# Editing a minibinder against a bacterial nucleotidyltransferase domain-containing protein

The binder covers a largely hydrophobic surface on its target, a bacterial nucleotidyltransferase domain-containing protein. The patch runs along one helix, across a neighbouring strand and onto a further helical segment, with polar loop residues at its edges.

Target sequence: MDKLKRAIECIKKYNPEKIILFSSYACGEIDEYSNMNFVVIKRTDKRFLERLIEVVKFIDNDLGHVNIFVYTPEEFEDMIKTANPFILQALKEGKVVYELEKENQNTVK

Starting binder sequence: MSEALKILLALIFAMEAMVKFGMISEDDVKEAVKYLKELMKEIDDEEEKEEVKKELRKLVEVMKEYGKDPSAFEALLQ

Computed backbone of the complex, before any changes:
Amino acid sequence: MDKLKRAIECIKKYNPEKIILFSSYACGEIDEYSNMNFVVIKRTDKRFLERLIEVVKFIDNDLGHVNIFVYTPEEFEDMIKTANPFILQALKEGKVVYELEKENQNTVK
Amino acid sequence: MSEALKILLALIFAMEAMVKFGMISEDDVKEAVKYLKELMKEIDDEEEKEEVKKELRKLVEVMKEYGKDPSAFEALLQ
């Protein structure tokens, strides 16, 4: 199982609503395994950095740099509504790789 | 690697990314420094301590590159 698929499976243990994979603009690197960036949608009452601390506990040690940004559904919707540059960029360049209402992870027809 | 080290590195990498994406605030820095201080106390292994300091130095350089004040993270280096 490649590192990307393994990272998605690790994040799924956090029970998110949605996972979006995107690449960093500032990264000129072609090593995709060292710069995986995820926007993760999860209902939670935790503070922003506390969410990171929680989700990273599920990430296997050998997966390298994995950046995870966790937003609640309400935060995500508000950021889209207000045209937040980071979220708009993540949606433009990203790919939904998991969604709770959609069982399409690695299944394409 | 210890769980404390894994969390420490993830926080540092997130701060680097937030600087590069223009998303970092003074409140984010204060909160991150709080977690970093607490977790650094959990690291007993000298090689792990040095790895944390190495990554903090990289964060400091990224902050300087992007015109952000690195002093709160520099304080963790002593």

The binder's first helix supplies most of the starting interface, while its second reaches target Arg47, Leu49 and Ile53. All structures and binding outcomes here are predictions, with no experimental measurements behind them. Each candidate is made from the running best, and its edits carry forward only if it does better.

## 1. p.Leu11Asp and p.Asp28Thr

The prediction for p.Leu11Asp with p.Asp28Thr is a large loss in affinity. Binder Leu11 originally rests against target Leu49 and Ile53, while binder Asp28 only grazes Leu49. The edited binder cannot be placed reliably, so its contacts are unknown. Putting a charge against hydrophobic side chains is the likely problem.

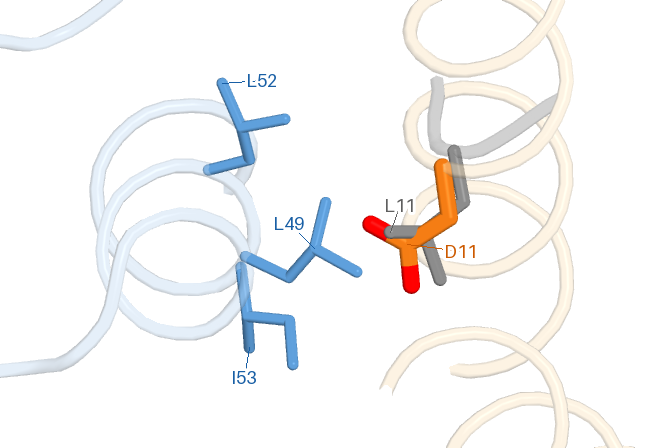
Binder edit p.Leu11Asp, with the old side chain gray, the new one orange, and target Leu49, Leu52 and Ile53 blue. Here and below, any dashes link polar atoms that lie close in one sampled model; the text counts only contacts that most of the models share.

## 2. p.Met1Tyr and p.Glu31Lys

Against the target, the p.Met1Tyr, p.Glu31Lys form is predicted to perform far worse than the running best. Binder Tyr1 keeps the contact with target Asn61 and adds a backbone hydrogen bond. On the second helix, however, Lys31 replaces a salt bridge to target Arg47 with a like charge, suggesting repulsion.

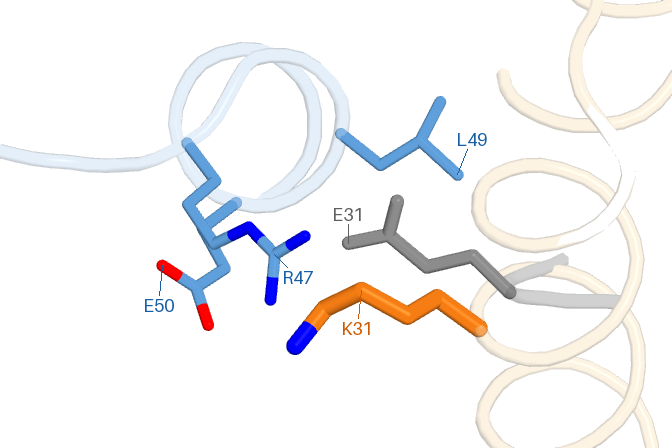
Edit p.Glu31Lys beside target Arg47, Leu49 and Glu50.

## 3. p.Lys6Trp and p.Ala14Tyr

For the p.Lys6Trp, p.Ala14Tyr variant, predicted binding deteriorates sharply. Binder Trp6 spreads beyond lysine's partners, target Val56 and Ile59, to Asn61, Gly64 and Val66. Where alanine hardly reaches target Leu52, binder Tyr14 meets target Phe48, Leu52 and Phe69. Binder Met15 loses target Leu49, so the added bulk may unseat the helix.

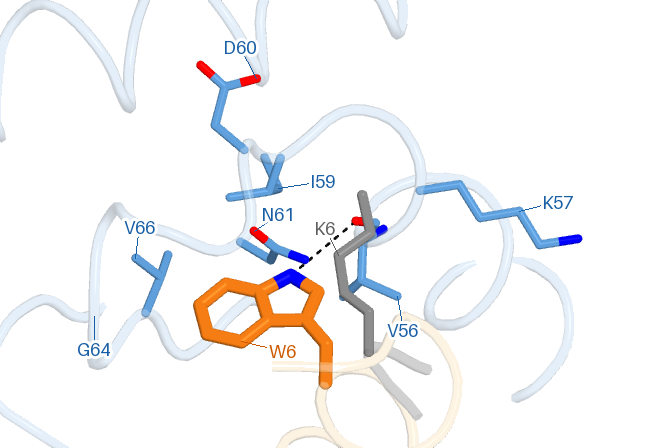
Edit p.Lys6Trp with target Val56, Ile59, Asn61, Gly64 and Val66.

## 4. p.Ala14Arg and p.Phe21Glu

The expected result of p.Ala14Arg with p.Phe21Glu is a loss in affinity. Binder Arg14 gains a hydrogen bond to the target's Ile68 backbone but lies among Phe48, Leu52 and Phe69. Binder Glu21 replaces an aromatic ring against target Phe86. Either charge may be poorly suited to such nonpolar neighbours.

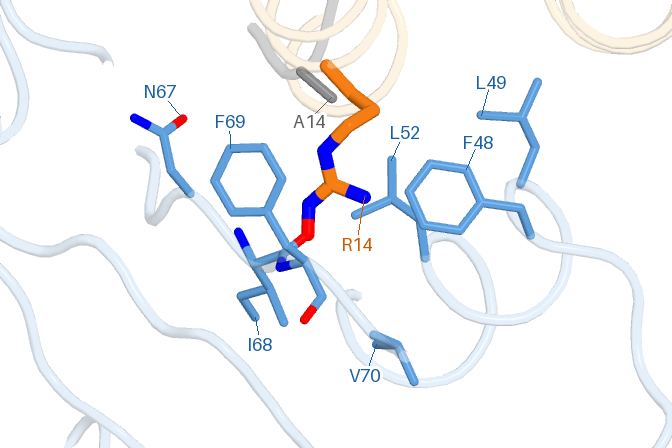
Edit p.Ala14Arg among target Phe48, Leu52, Ile68 and Phe69.

## 5. p.Met1Ser and p.Ala14Val

The p.Met1Ser, p.Ala14Val form is predicted to bind better than the running best. Binder Ser1 gives up methionine's contact with target Asn61, while binder Val14 settles against target Leu52, which alanine only brushes. Valine plausibly fills a small hydrophobic gap, although neither edit is tested alone. Both carry forward.

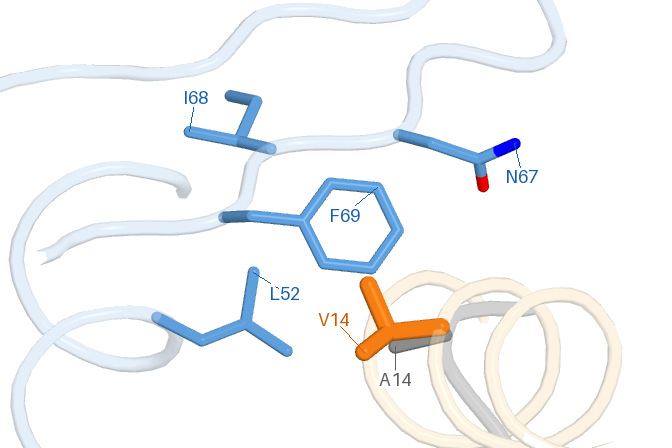
Edit p.Ala14Val near target Leu52, Asn67, Ile68 and Phe69.

## 6. p.Ala17Ile and p.Glu31Asp

With p.Ala17Ile and p.Glu31Asp, modelled binding improves. Binder Ile17 keeps target Phe69 and also reaches Asn67 on the strand. The shorter binder Asp31 retains the salt bridge to target Arg47 but leaves Leu49.

Elsewhere, binder Ser2 gains a hydrogen bond to target Asn61 and binder Val14 reaches target Phe48, while binder Met23 loses target Phe69. Closer seating of the first helix may explain the gain, which belongs to the pair. Both edits join the running best.

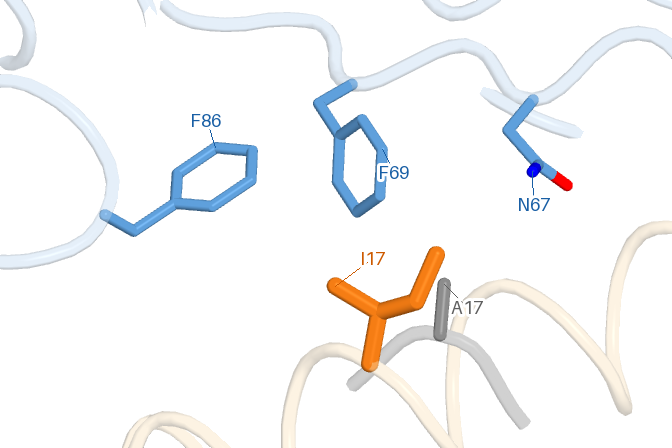
Edit p.Ala17Ile with target Asn67, Phe69 and Phe86.

## 7. p.Leu11Trp and p.Ile17Leu

The prediction for p.Leu11Trp with p.Ile17Leu is a steep drop in affinity. Binder Trp11 keeps target Leu49, Leu52 and Ile53, while binder Leu17 trades target Asn67 for Cys27 and Ile30. New hydrogen bonds form, but binder Ser2 and Asp27 lose their links to target Asn61 and Arg47. The altered shapes may shift the binder.

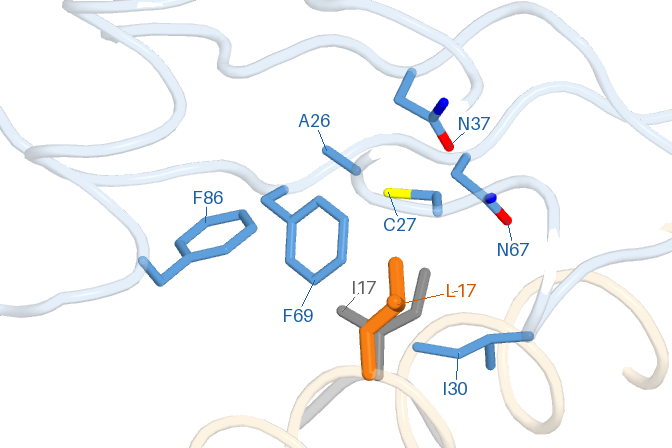
Edit p.Ile17Leu with target Cys27, Ile30, Asn67 and Phe69.

## 8. p.Glu26Asp and p.Lys64Arg

Against the target, the p.Glu26Asp, p.Lys64Arg form is expected to match the running best. These positions, on the binder's second and third helices, make no lasting target contact before or after, and both keep their charge.

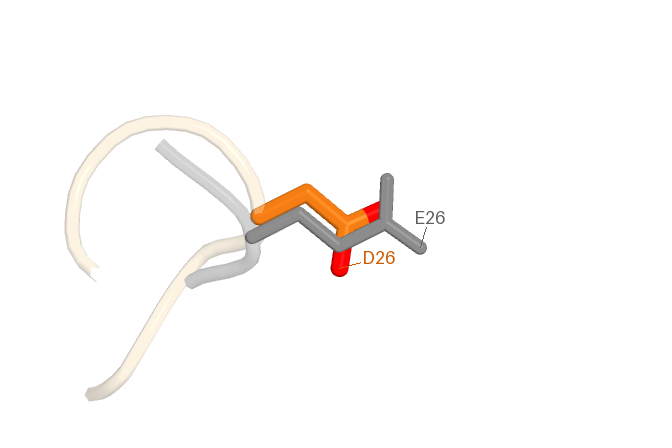
Edit p.Glu26Asp, with no target residue near enough to draw.

## 9. p.Leu11Ile and p.Tyr35Leu

For the p.Leu11Ile, p.Tyr35Leu variant, predicted binding is essentially unchanged. Binder Ile11 keeps target Ile53 but loses Leu49 and Leu52. Binder Leu35 covers target Leu49 and Ile53 as tyrosine does, apparently preserving enough hydrophobic cover.

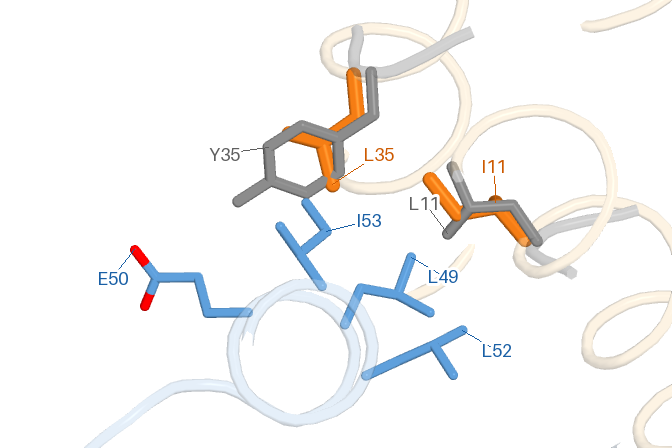
Edits p.Tyr35Leu and p.Leu11Ile with target Leu49, Glu50, Leu52 and Ile53.

## 10. p.Glu3Phe and p.Val14Trp

The computed effect of p.Glu3Phe with p.Val14Trp is a large loss in affinity. Binder Phe3 makes fuller contact with target Lys57, and binder Trp14 exchanges target Leu52 for Leu49. Binder Ile7 and Ala10 lose target Lys57 and Val56 respectively, as though the indole props the helix away.

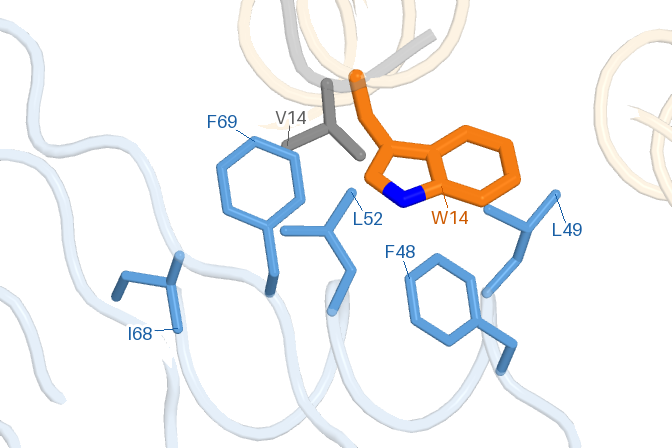
Edit p.Val14Trp among target Phe48, Leu49, Leu52 and Phe69.

## 11. p.Lys6Tyr and p.Ala10Val

The p.Lys6Tyr, p.Ala10Val form is predicted to perform on a par with the running best. Binder Tyr6 replaces lysine's hydrogen bonds to target Val56, Ile59 and Asn61 with packing and a bond to the Gly64 backbone, possibly an even exchange. Binder Val10 meets target Val56 as alanine does.

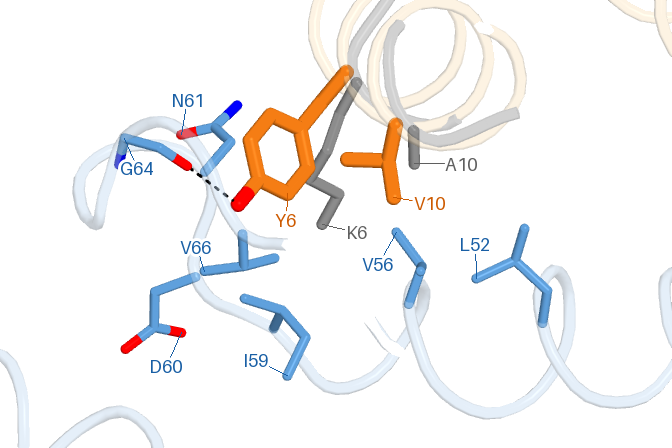
Edits p.Lys6Tyr and p.Ala10Val with target Val56, Ile59, Asn61 and Gly64.

## 12. p.Asp28Lys and p.Tyr35Phe

With p.Asp28Lys and p.Tyr35Phe, modelled binding stays about level. Binder Lys28 leans on target Phe48, which aspartate scarcely reaches. Binder Phe35 retains target Leu49 and Ile53 and adds Glu50, suggesting that the tyrosine hydroxyl is dispensable.

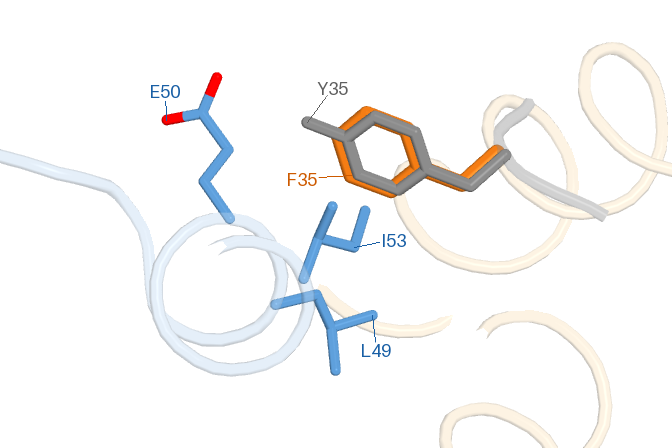
Edit p.Tyr35Phe beside target Leu49, Glu50 and Ile53.

## 13. p.Phe21Ser and p.Met23Phe

The prediction for p.Phe21Ser with p.Met23Phe is no real difference. Binder Ser21 largely gives up target Pro85 and Phe86, while Phe23, in the binder's adjoining loop, moves from target Phe86 to Asn84 and Pro85. One ring may compensate for the other, or this edge may simply be tolerant.

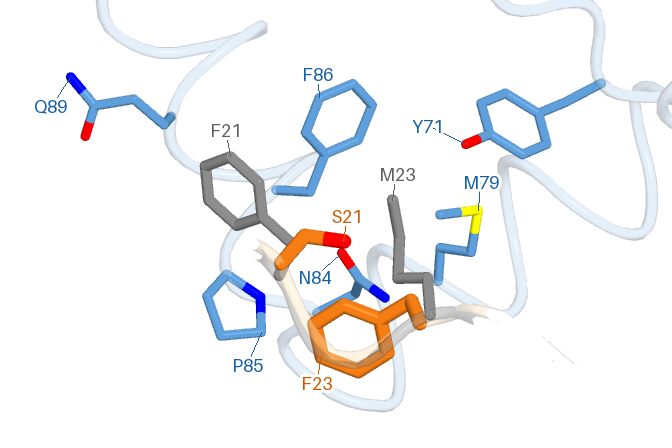
Edits p.Met23Phe and p.Phe21Ser near target Asn84, Pro85 and Phe86.

## 14. p.Phe13Tyr and p.Tyr35Phe

Against the target, the p.Phe13Tyr, p.Tyr35Phe form is expected to do about as well as the running best. Binder Tyr13 gains a hydrogen bond to target His65 but loses target Tyr33, changes that may cancel. Binder Phe35 again preserves the hydrophobic contacts.

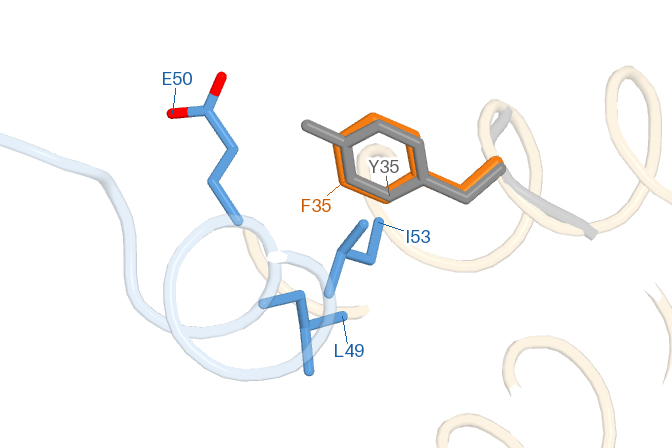
Edit p.Tyr35Phe with target Leu49, Glu50 and Ile53.

## 15. p.Val14Glu and p.Tyr35Arg

For the p.Val14Glu, p.Tyr35Arg variant, predicted binding weakens greatly. Binder Glu14 keeps valine's neighbours, target Phe48, Leu52 and Phe69, but burying a carboxylate there is probably costly. Binder Arg35 gains a salt bridge to target Glu50 while losing Leu49.

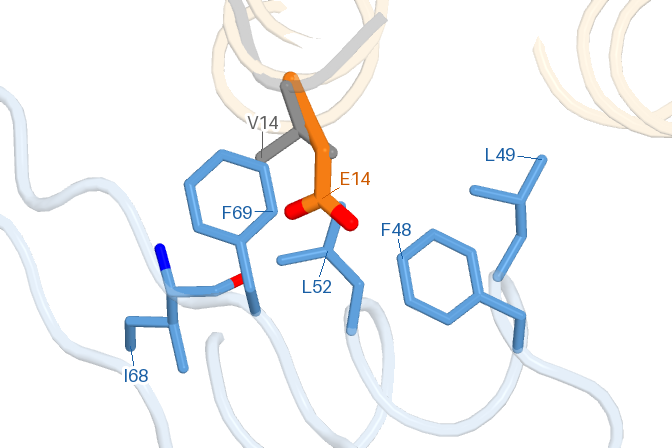
Edit p.Val14Glu among target Phe48, Leu52 and Phe69.

## 16. p.Glu16Gly and p.Asp27Trp

The expected result of p.Glu16Gly with p.Asp27Trp is lower affinity. Binder Trp27 forfeits aspartate's salt bridge and only skims target Arg47. Binder position 16 has no stable target contact either way, but glycine may loosen the first helix, where Ala10 and Ile17 lose target Val56 and Asn67.

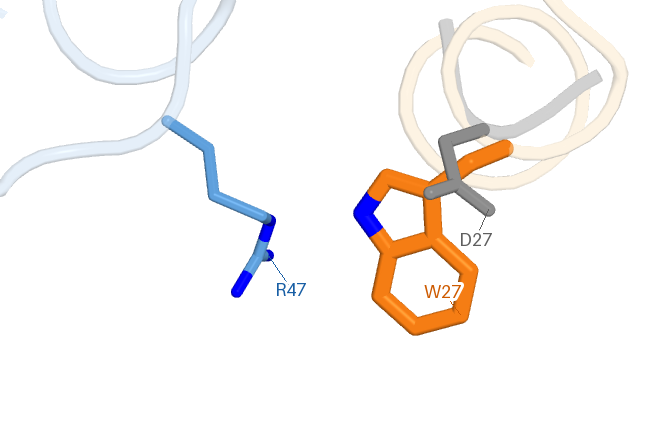
Edit p.Asp27Trp beside target Arg47.

## 17. p.Ala10Leu and p.Met23Ser

The p.Ala10Leu, p.Met23Ser form is predicted to bind far worse than the running best. Binder Leu10 extends beyond target Val56 to Leu52 and Asn67, but binder Ile7 and Leu11 both lose target Ile53. Binder Ser23 lets go of target Phe86. Crowding under the helix, lost loop packing or both could be responsible.

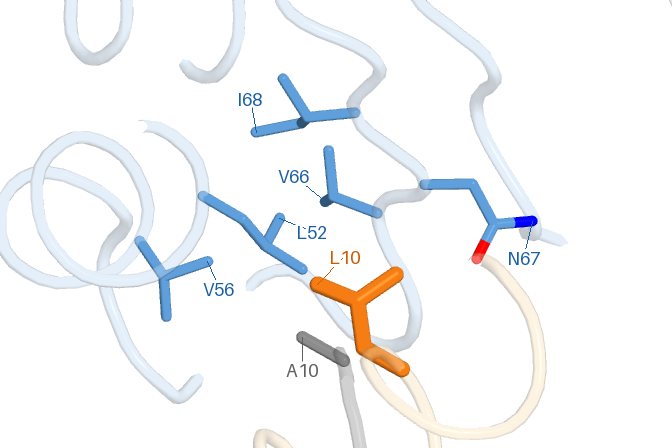
Edit p.Ala10Leu with target Leu52, Val56 and Asn67.

## 18. p.Phe21Met and p.Asp27Gln

With p.Phe21Met and p.Asp27Gln, computed binding holds roughly steady. Binder Met21 keeps target Phe86 but not Pro85. Binder Gln27 touches target Arg47 without the salt bridge, so losing that bridge probably does not explain candidate 16 by itself.

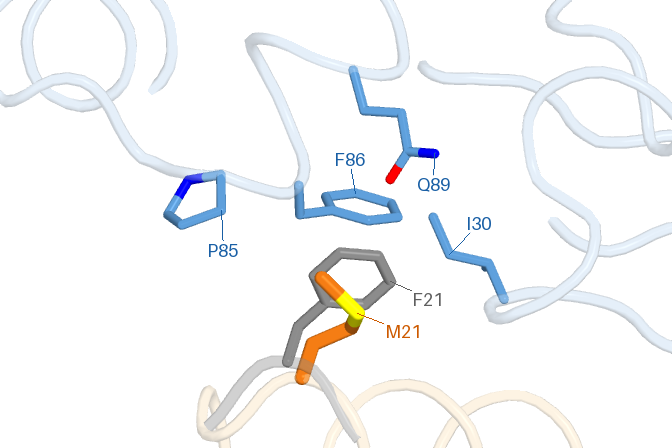
Edit p.Phe21Met near target Ile30, Pro85, Phe86 and Gln89.

## 19. p.Leu11Met and p.Phe21Thr

The prediction for p.Leu11Met with p.Phe21Thr is little change in affinity. Flexible, nonpolar binder Met11 reproduces leucine's contacts with target Leu49, Leu52 and Ile53. Binder Thr21 loses target Pro85 but still reaches Phe86, suggesting that a ring is optional here.

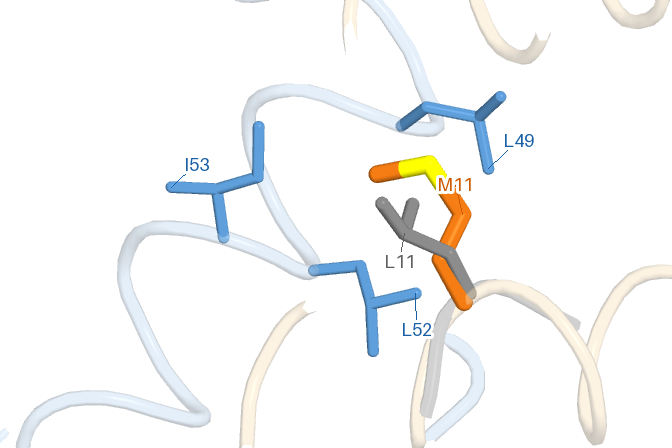
Edit p.Leu11Met with target Leu49, Leu52 and Ile53.

## The overall best design

Candidate 6 is the overall best, carrying p.Met1Ser, p.Ala14Val, p.Ala17Ile and p.Glu31Asp. It is predicted to bind far better than the starting design, and its interface is modelled with confidence.

Final binder sequence: SSEALKILLALIFVMEIMVKFGMISEDDVKDAVKYLKELMKEIDDEEEKEEVKKELRKLVEVMKEYGKDPSAFEALLQ

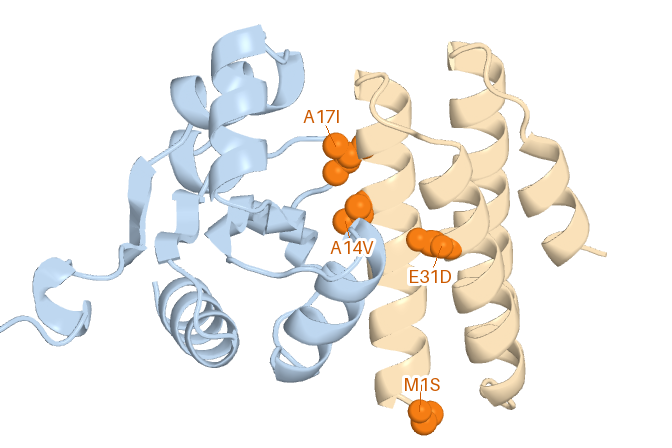
The final complex, with the target pale blue, the binder pale orange and side chains that differ from the start as orange spheres.

## What this target wants

The predictions favor a helix with a closely fitted hydrophobic face, though paired edits make each positional preference an inference. At binder position 14 they favor valine, against target Phe48, Leu52 and Phe69, and at 17 isoleucine, against target Asn67 and Phe69. Binder position 10 suits alanine or valine beside target Val56. Over the target helix around Ile53, binder position 11 accepts leucine, isoleucine or methionine, and 35 accepts tyrosine, phenylalanine or leucine.

At the edges, the predictions favor an acid at binder position 31, facing target Arg47, and a sizeable nonpolar residue at 23. Binder positions 6, 21 and 27 are more permissive. The changes to avoid in the binder are charges or large aromatic rings at 11 and 14, a positive charge at 31 and, more tentatively, leucine at 10 or glycine within the first helix.